Engineer: The target is a bacterial ribonuclease P protein component: MDNDLYLKISSSTKQTFNHANKLIQKNLRVLYMDNGLSHSRIAIQISKKAVKLAVTRNRIRRTIRESFRSILTELPPYDMLVLITSKISSEKHEISDILMQEWILSIKSLQQYQS

The starting antibody Fv, numbered sequentially along each chain, is: VH: EVQLQQSGAELVKPGASVKLSCTASGFTLTDYWMHWVKQRPEQGLEWIGRITVATGKTKYDPKFQGKATITADTSSNTAYLQLSSLTSEDTAVYYCARGNSLQYWGQGTTLTVSS VL: DIVLTQSQKFMSTSVGDRVSVTCKASQNIQNNLAWYQQKPGQSPKALIYSAVTRQSGVPDRFTGSGSGTDFTLTISNVQSEDLAEYFCQQSLSAIRTFGGGTKLEIK

Modelled complex:
Amino acid sequence: MDNDLYLKISSSTKQTFNHANKLIQKNLRVLYMDNGLSHSRIAIQISKKAVKLAVTRNRIRRTIRESFRSILTELPPYDMLVLITSKISSEKHEISDILMQEWILSIKSLQQYQS
Amino acid sequence: EVQLQQSGAELVKPGASVKLSCTASGFTLTDYWMHWVKQRPEQGLEWIGRITVATGKTKYDPKFQGKATITADTSSNTAYLQLSSLTSEDTAVYYCARGNSLQYWGQGTTLTVSS
Amino acid sequence: DIVLTQSQKFMSTSVGDRVSVTCKASQNIQNNLAWYQQKPGQSPKALIYSAVTRQSGVPDRFTGSGSGTDFTLTISNVQSEDLAEYFCQQSLSAIRTFGGGTKLEIK
Repeated sequence: MDNDLYLKISSSTKQTFNHANKLIQKNLRVLYMDNGLSHSRIAIQISKKAVKLAVTRNRIRRTIRESFRSILTELPPYDMLVLITSKISSEKHEISDILMQEWILSIKSLQQYQS
Repeated sequence: EVQLQQSGAELVKPGASVKLSCTASGFTLTDYWMHWVKQRPEQGLEWIGRITVATGKTKYDPKFQGKATITADTSSNTAYLQLSSLTSEDTAVYYCARGNSLQYWGQGTTLTVSS
Repeated sequence: DIVLTQSQKFMSTSVGDRVSVTCKASQNIQNNLAWYQQKPGQSPKALIYSAVTRQSGVPDRFTGSGSGTDFTLTISNVQSEDLAEYFCQQSLSAIRTFGGGTKLEIK
């Protein structure tokens, strides 16, 4: 079950996404491409430069994954790579909320393309 | 093996309605999006609409709003295209296709509208 | 409406040649483009989706390239069975549109 929904991040996975479509926010990017399968899959890359604490990075991953599961039937089957890799200039206590808001905006944009 | 078997040729009078079928084998319709496409020699390929089979939600090109109704029957693994108030402009070959990028196509159904 | 223009309506080539079919979008569609082959009397067959991803079972000699507004389908080592019409299609919008097609003749 979980292996079917989550992509493993590797150099070969990143090379696949070189030609992907992009949804670009200030601090977050979503790369996506039609995978030709029956369901979407997701990978999330969060650098220490962007989010210092591992516990915070893991919470962001979990929340994005839960959001992704809730929308699976509303989107075409995409392979998705979420990149949070650049230094974030906002206050530390705001970073998690900013990233979640940017993720939600990205998903809304993607849903609007399909509506 | 993925196959989409479409119903046979139809000869109908103006003003009538017709319902074309597209039966899937080698996969379960509820796992995919199903599209319908119209082809005429002078107008090329025209996308009619799609159904998200899992949810029953449809989207149509505005040109076909009110003309076309797309449905699916999960128990028979069959998608349908109903065309109403037929005119000579509806004479065409109609294709069903599976997937967000229309990766698999049926063989087509020829519809002739003649008085 | 997102308009896809295939400026080459007809092309002629020979077996073994390399030929390129082009498709231009009226706006940035990133990589949301597919290519289809339709042989005479047959239904369309998907060749490429996501601009560059080859559909299963499609020979290596078919390659897709480009992004944004300018896209190319390249057929290397053209074979006699490649006699067909080639269409592009965009999937950026829920409302899909197709190019006008390019008929490839083999001499």

Analyst: Every structure and every effect on binding here is a computational prediction, not a measurement.

Engineer: The first round is VL N32L, in CDR-L1, where the asparagine hydrogen-bonds to target N21. Is predicted binding better, or not?

Analyst: Not. It's far worse. Leucine only grazes N21, and its side chain cannot hydrogen-bond, which probably explains the drop. Other contacts rearrange too: VL Q30 trades its bond to the target K22 backbone for one to target Y32, and VH Q103 lets go of target D34.

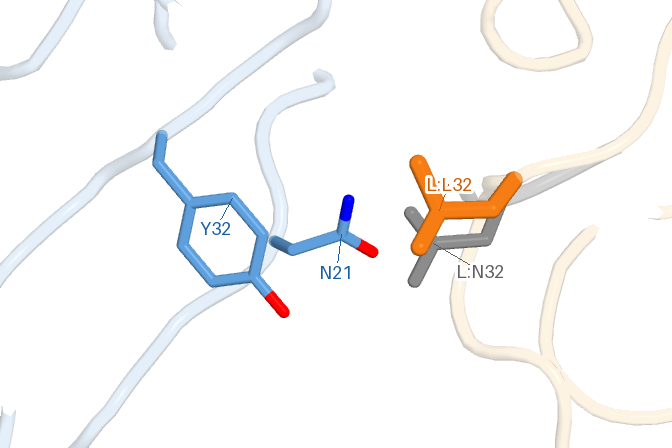
VL N32L near target N21 and Y32, with the old side chain gray, the new one orange and target residues blue. Here and below, any dashes link polar atoms that lie close in one sampled model; the description keeps to bonds found in a majority of the models.

Engineer: VH S101, in CDR-H3, hydrogen-bonds to target D34 through both backbone and side chain. Would S101H disrupt binding?

Analyst: Yes, predicted binding is severely disrupted. No reliable pose emerges. A small hydroxyl suits a carboxylate at close range, and histidine is probably too bulky to reproduce that fit.

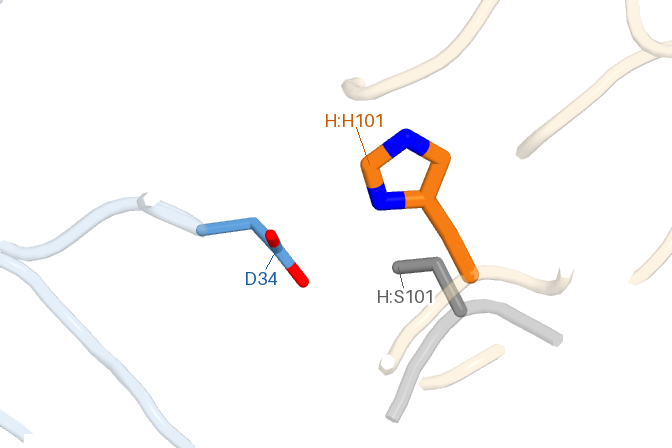
VH S101H beside target D34.

Engineer: Next door, VH N100 hydrogen-bonds to target D34 and rests against it and P76. How does N100W compare with the reference, our best design so far?

Analyst: Its predicted affinity falls far short. The complex becomes uncertain, perhaps because a large indole cannot fit where the compact amide sits.

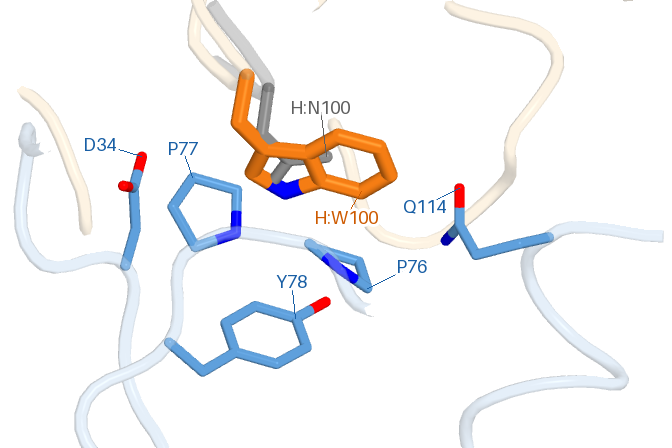
VH N100W among target D34, P76 and Y78.

Engineer: Back to VH S101 and its bonds to target D34. Is binding better after S101P?

Analyst: No, it's predicted to be much worse, with no dependable pose. Proline has neither a hydroxyl nor a backbone NH, so it likely forfeits both bonds.

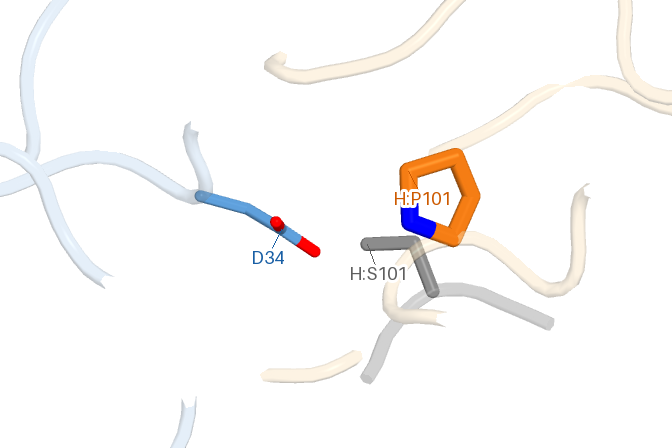
VH S101P, overlaid on the reference pose, beside target D34.

Engineer: VH Y32, in CDR-H1, lies against target S38. Would Y32D disrupt binding?

Analyst: Yes, badly, in the prediction. The antibody has no convincing placement. Aspartate probably cannot replace the broad packing surface of the ring.

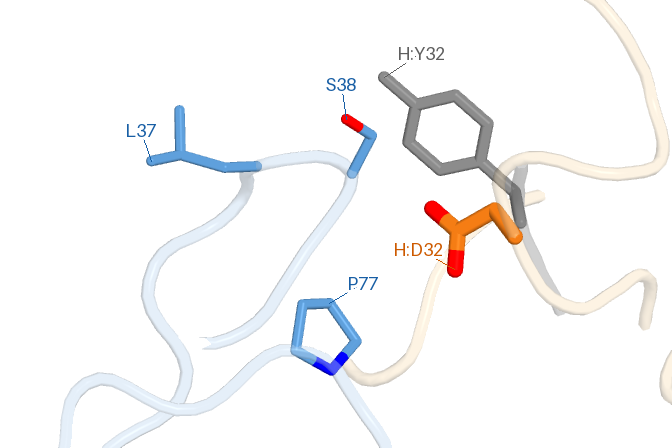
VH Y32D, overlaid on the reference pose, near target L37, S38 and P77.

Engineer: VL T53, in CDR-L2, only brushes target M33. How does T53D compare with the reference?

Analyst: It falls far short in predicted affinity, and the pose is unresolved. So faint a contact doesn't explain that, though a charge beside a nonpolar methionine may be costly.

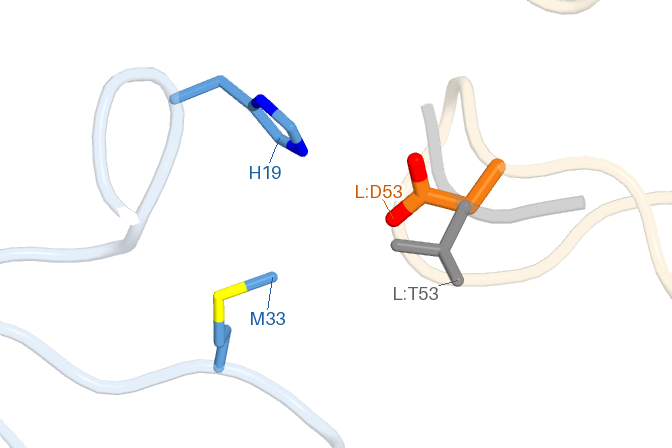
VL T53D near target H19 and M33.

Engineer: VL Q30, in CDR-L1, lies against target N21 and hydrogen-bonds to the K22 backbone. Does Q30T improve binding, or not?

Analyst: Not. The prediction is far worse and gives no trustworthy pose. Threonine is polar too, but probably too short to reach that backbone.

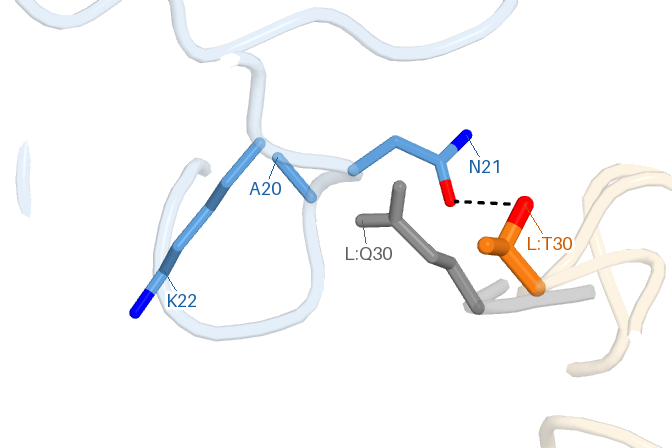
VL Q30T near target A20, N21 and K22.

Engineer: VL L92, in CDR-L3, sits against target Y113. Would L92Y disrupt binding?

Analyst: No, predicted binding looks undisturbed. The packing on Y113 gives way to a backbone hydrogen bond with target Q114, and VL S91 and R96 also bond to Q114. The gains and the loss seem to cancel, so the reference stays.

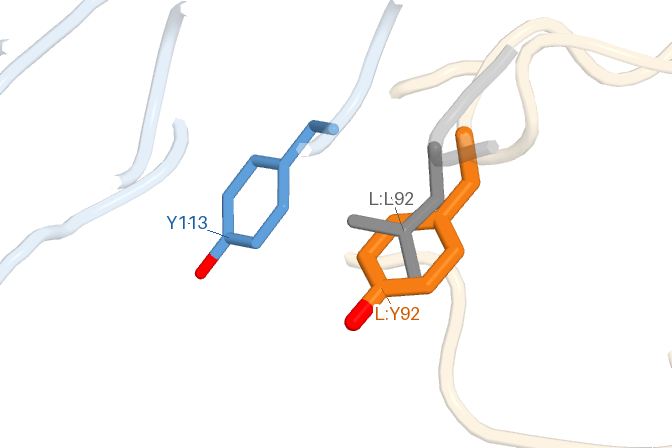
VL L92Y beside target Y113.

Engineer: How does VH N100K compare, replacing the asparagine that contacts target D34 and P76?

Analyst: It's predicted to fall far below the reference, without a settled pose. Lysine might seem a natural partner for aspartate, but like tryptophan it is larger than asparagine. Fit probably matters more here than complementary charge.

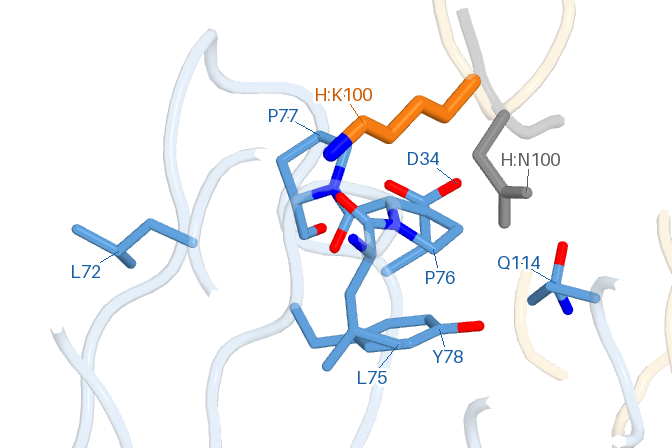
VH N100K, overlaid on the reference pose, among target D34, P76, Y78 and Q114.

Engineer: VL S50, in CDR-L2, makes only glancing contact with target M33 and D34. Is binding better after S50W?

Analyst: No, it's modelled as much worse, and no clear pose forms. Light contact need not mean spare room, and tryptophan may crowd the surface around D34.

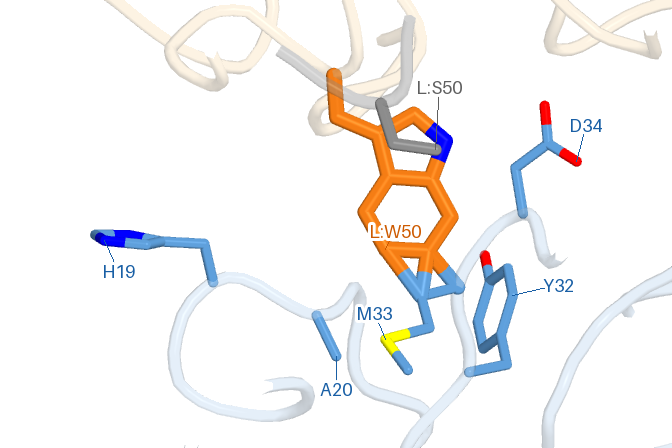
VL S50W near target Y32, M33 and D34.

Engineer: VH Q103, in CDR-H3, hydrogen-bonds to target D34. Would Q103H disrupt binding?

Analyst: No, it's predicted to stay about the same. Histidine keeps the bond, plausibly because a ring nitrogen can donate as the amide does. VH N100 loses its own bond to D34 at no evident net cost. We keep the reference.

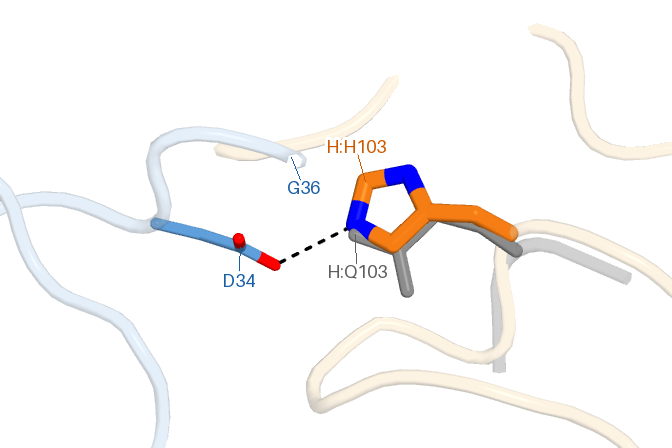
VH Q103H near target D34 and G36.

Engineer: VL Y49, a framework residue, rests on target D34 and G36. Where does Y49D stand against the reference?

Analyst: Far below it in predicted affinity, with the docking left uncertain. The mutation removes an aromatic surface and puts a negative charge near D34, and both probably hurt.

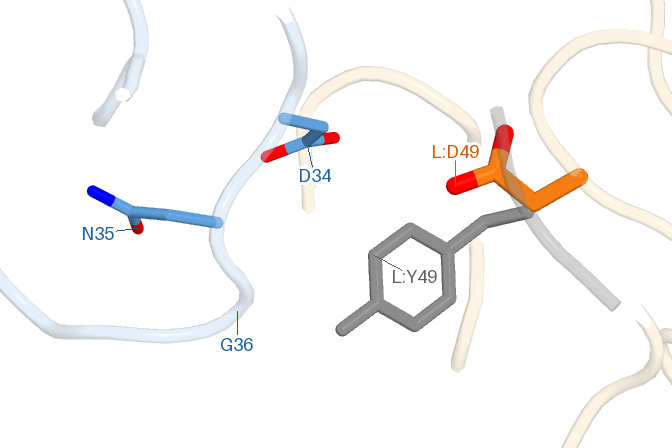
VL Y49D near target D34, N35 and G36.

Engineer: Returning to VL Q30, which touches target N21 and bonds to the K22 backbone, is binding better after Q30R?

Analyst: No, it's predicted to be far worse, again with no reliable pose. Arginine has the reach, but brings a positive charge near K22. Together with the threonine result, this suggests the site favors a neutral amide of glutamine's length.

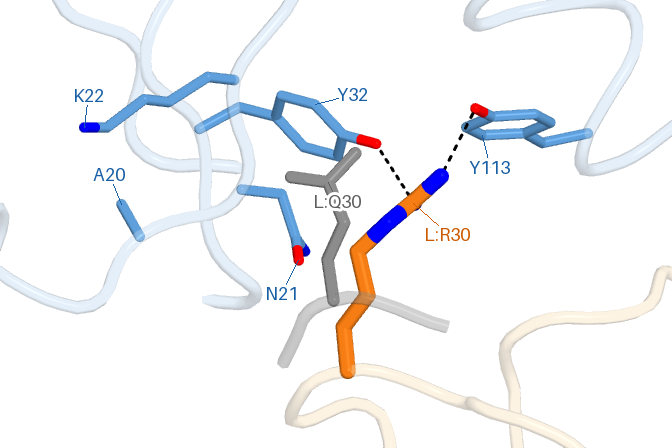
VL Q30R near target N21, K22, Y32 and Y113.

Engineer: VL I29, in CDR-L1, scarcely meets target N21. Would I29N disrupt binding?

Analyst: No, computed binding is essentially unchanged. Asparagine makes no lasting contact with the target, so this side chain probably contributes little directly. The reference stands.

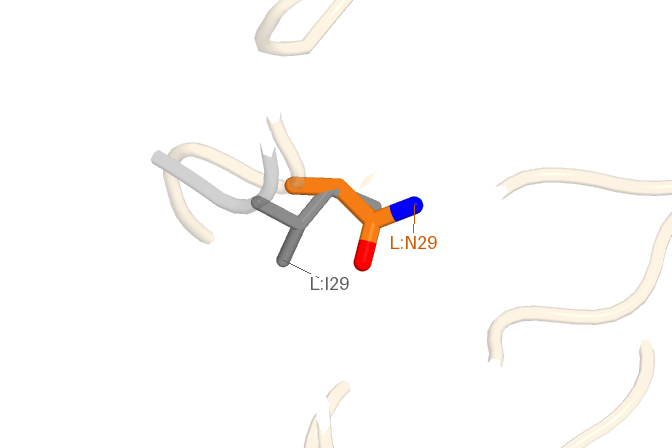
VL I29N, with no target residue close enough to show.

Engineer: How does VL N32M compare, replacing the asparagine that hydrogen-bonds to target N21?

Analyst: Its predicted affinity falls far short, and the pose is unclear. Methionine is more flexible than leucine but fares poorly too, suggesting that N21 needs a polar partner here.

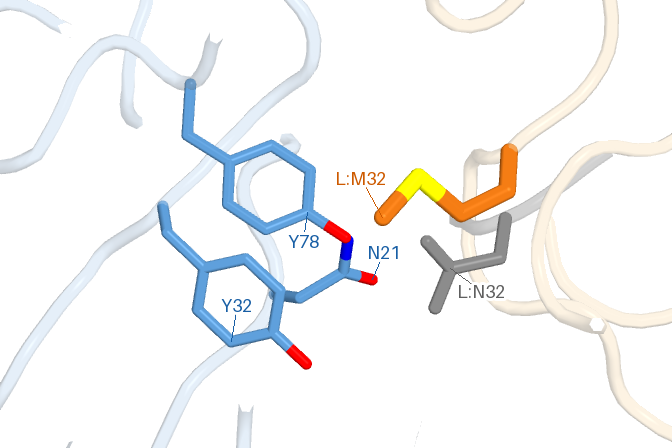
VL N32M near target N21, Y32 and Y78.

Engineer: VL S93, in CDR-L3, just skims target Y113. Is binding better after S93L, or not?

Analyst: Better, yes, by the prediction. Leucine now packs against Y113, probably because it offers the ring a nonpolar surface that serine lacks. This variant becomes the reference.

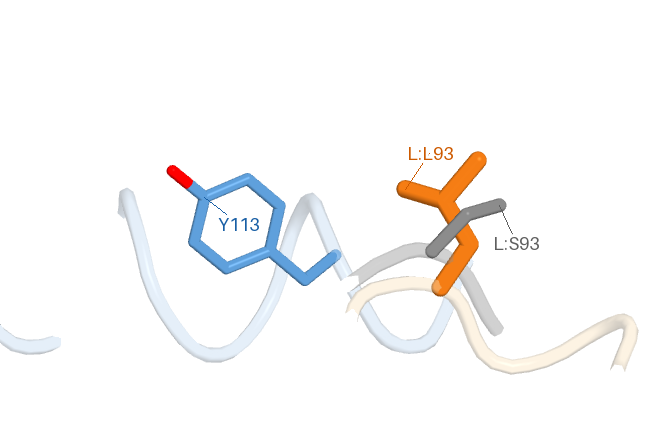
VL S93L beside target Y113.

Engineer: In that reference, VL N31 in CDR-L1 hydrogen-bonds to the target H19 backbone and, through its own backbone, to N21. Would N31A disrupt binding?

Analyst: No, it enhances predicted binding. Alanine gives up the H19 bond but keeps the backbone bond to N21, and VL S50 gains one to the target D34 backbone. The smaller side chain may let the loops settle more favorably. The reference now carries VL S93L+N31A.

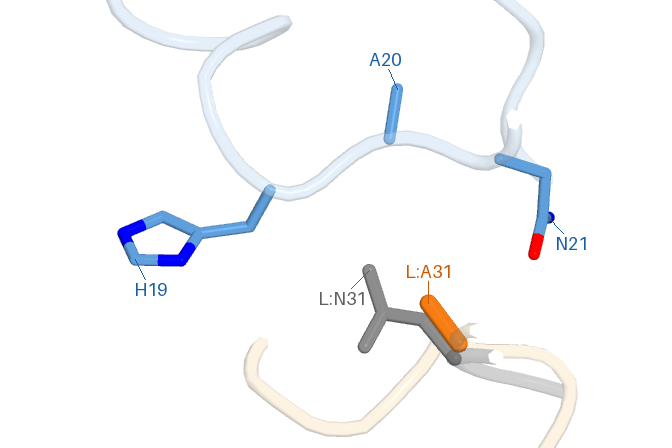
VL N31A near target H19, A20 and N21.

Engineer: VH T52, in CDR-H2, hardly touches target T73. How does T52N compare with that reference?

Analyst: It's predicted to outperform it, and is kept. Asparagine hydrogen-bonds to the T73 backbone, likely because its amide reaches farther than threonine's hydroxyl. VH R50 also gains a bond to target Q114. The gains apparently outweigh losing the packing of VH W33 on Q114 and the bonds of VH N100 and VL S50 to target D34.

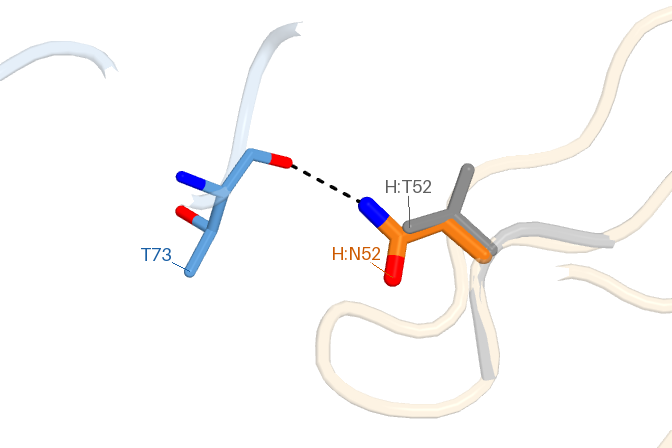
VH T52N beside target T73.

Engineer: Which design is best overall?

Analyst: The one combining VL S93L+N31A with VH T52N. It's predicted to bind far better than the start, with a confidently modelled interface: VH: EVQLQQSGAELVKPGASVKLSCTASGFTLTDYWMHWVKQRPEQGLEWIGRINVATGKTKYDPKFQGKATITADTSSNTAYLQLSSLTSEDTAVYYCARGNSLQYWGQGTTLTVSS VL: DIVLTQSQKFMSTSVGDRVSVTCKASQNIQANLAWYQQKPGQSPKALIYSAVTRQSGVPDRFTGSGSGTDFTLTISNVQSEDLAEYFCQQSLLAIRTFGGGTKLEIK

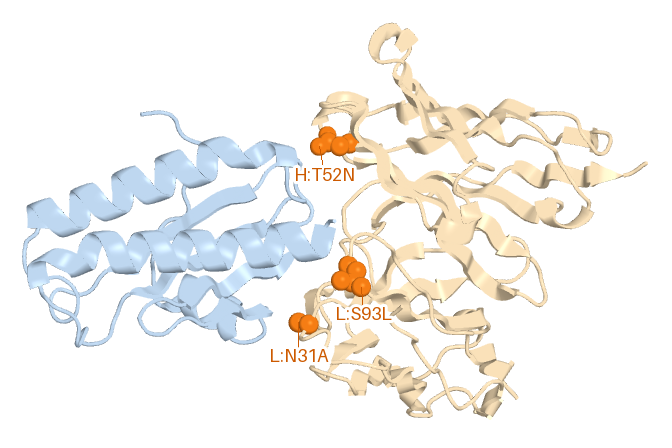
The final complex, with the target pale blue, the binder pale orange and the side chains that differ from the start as orange spheres.

Engineer: So what does this target want from a binder?

Analyst: The predictions favor compact polar residues and an aromatic cover around target D34: serine at VH 101, asparagine at VH 100, a hydrogen-bond donor such as glutamine or histidine at VH 103, and tyrosine at VL 49. Around target N21 and K22, they favor the neutral amides of VL Q30 and N32, with a small alanine between them.

Target Y113 suits nonpolar packing from VL L92 and L93, although tyrosine is tolerated at VL 92, and VL A94 adds a backbone bond. VH N52 supplies an amide for the target T73 backbone, and VH Y32 a ring for target S38. VH W33 covers target E74 to P76 and VH R50 bonds to Q114, though neither is tested by mutation.

The predictions disfavor bulk at VH 100, VH 101 and VL 50, proline at VH 101, nonpolar replacements at VL 32, threonine or arginine at VL 30, and aspartate at VH 32, VL 49 or VL 53. The modelled gains come from strengthening light contacts or trimming a dispensable side chain while the polar anchors stay in place.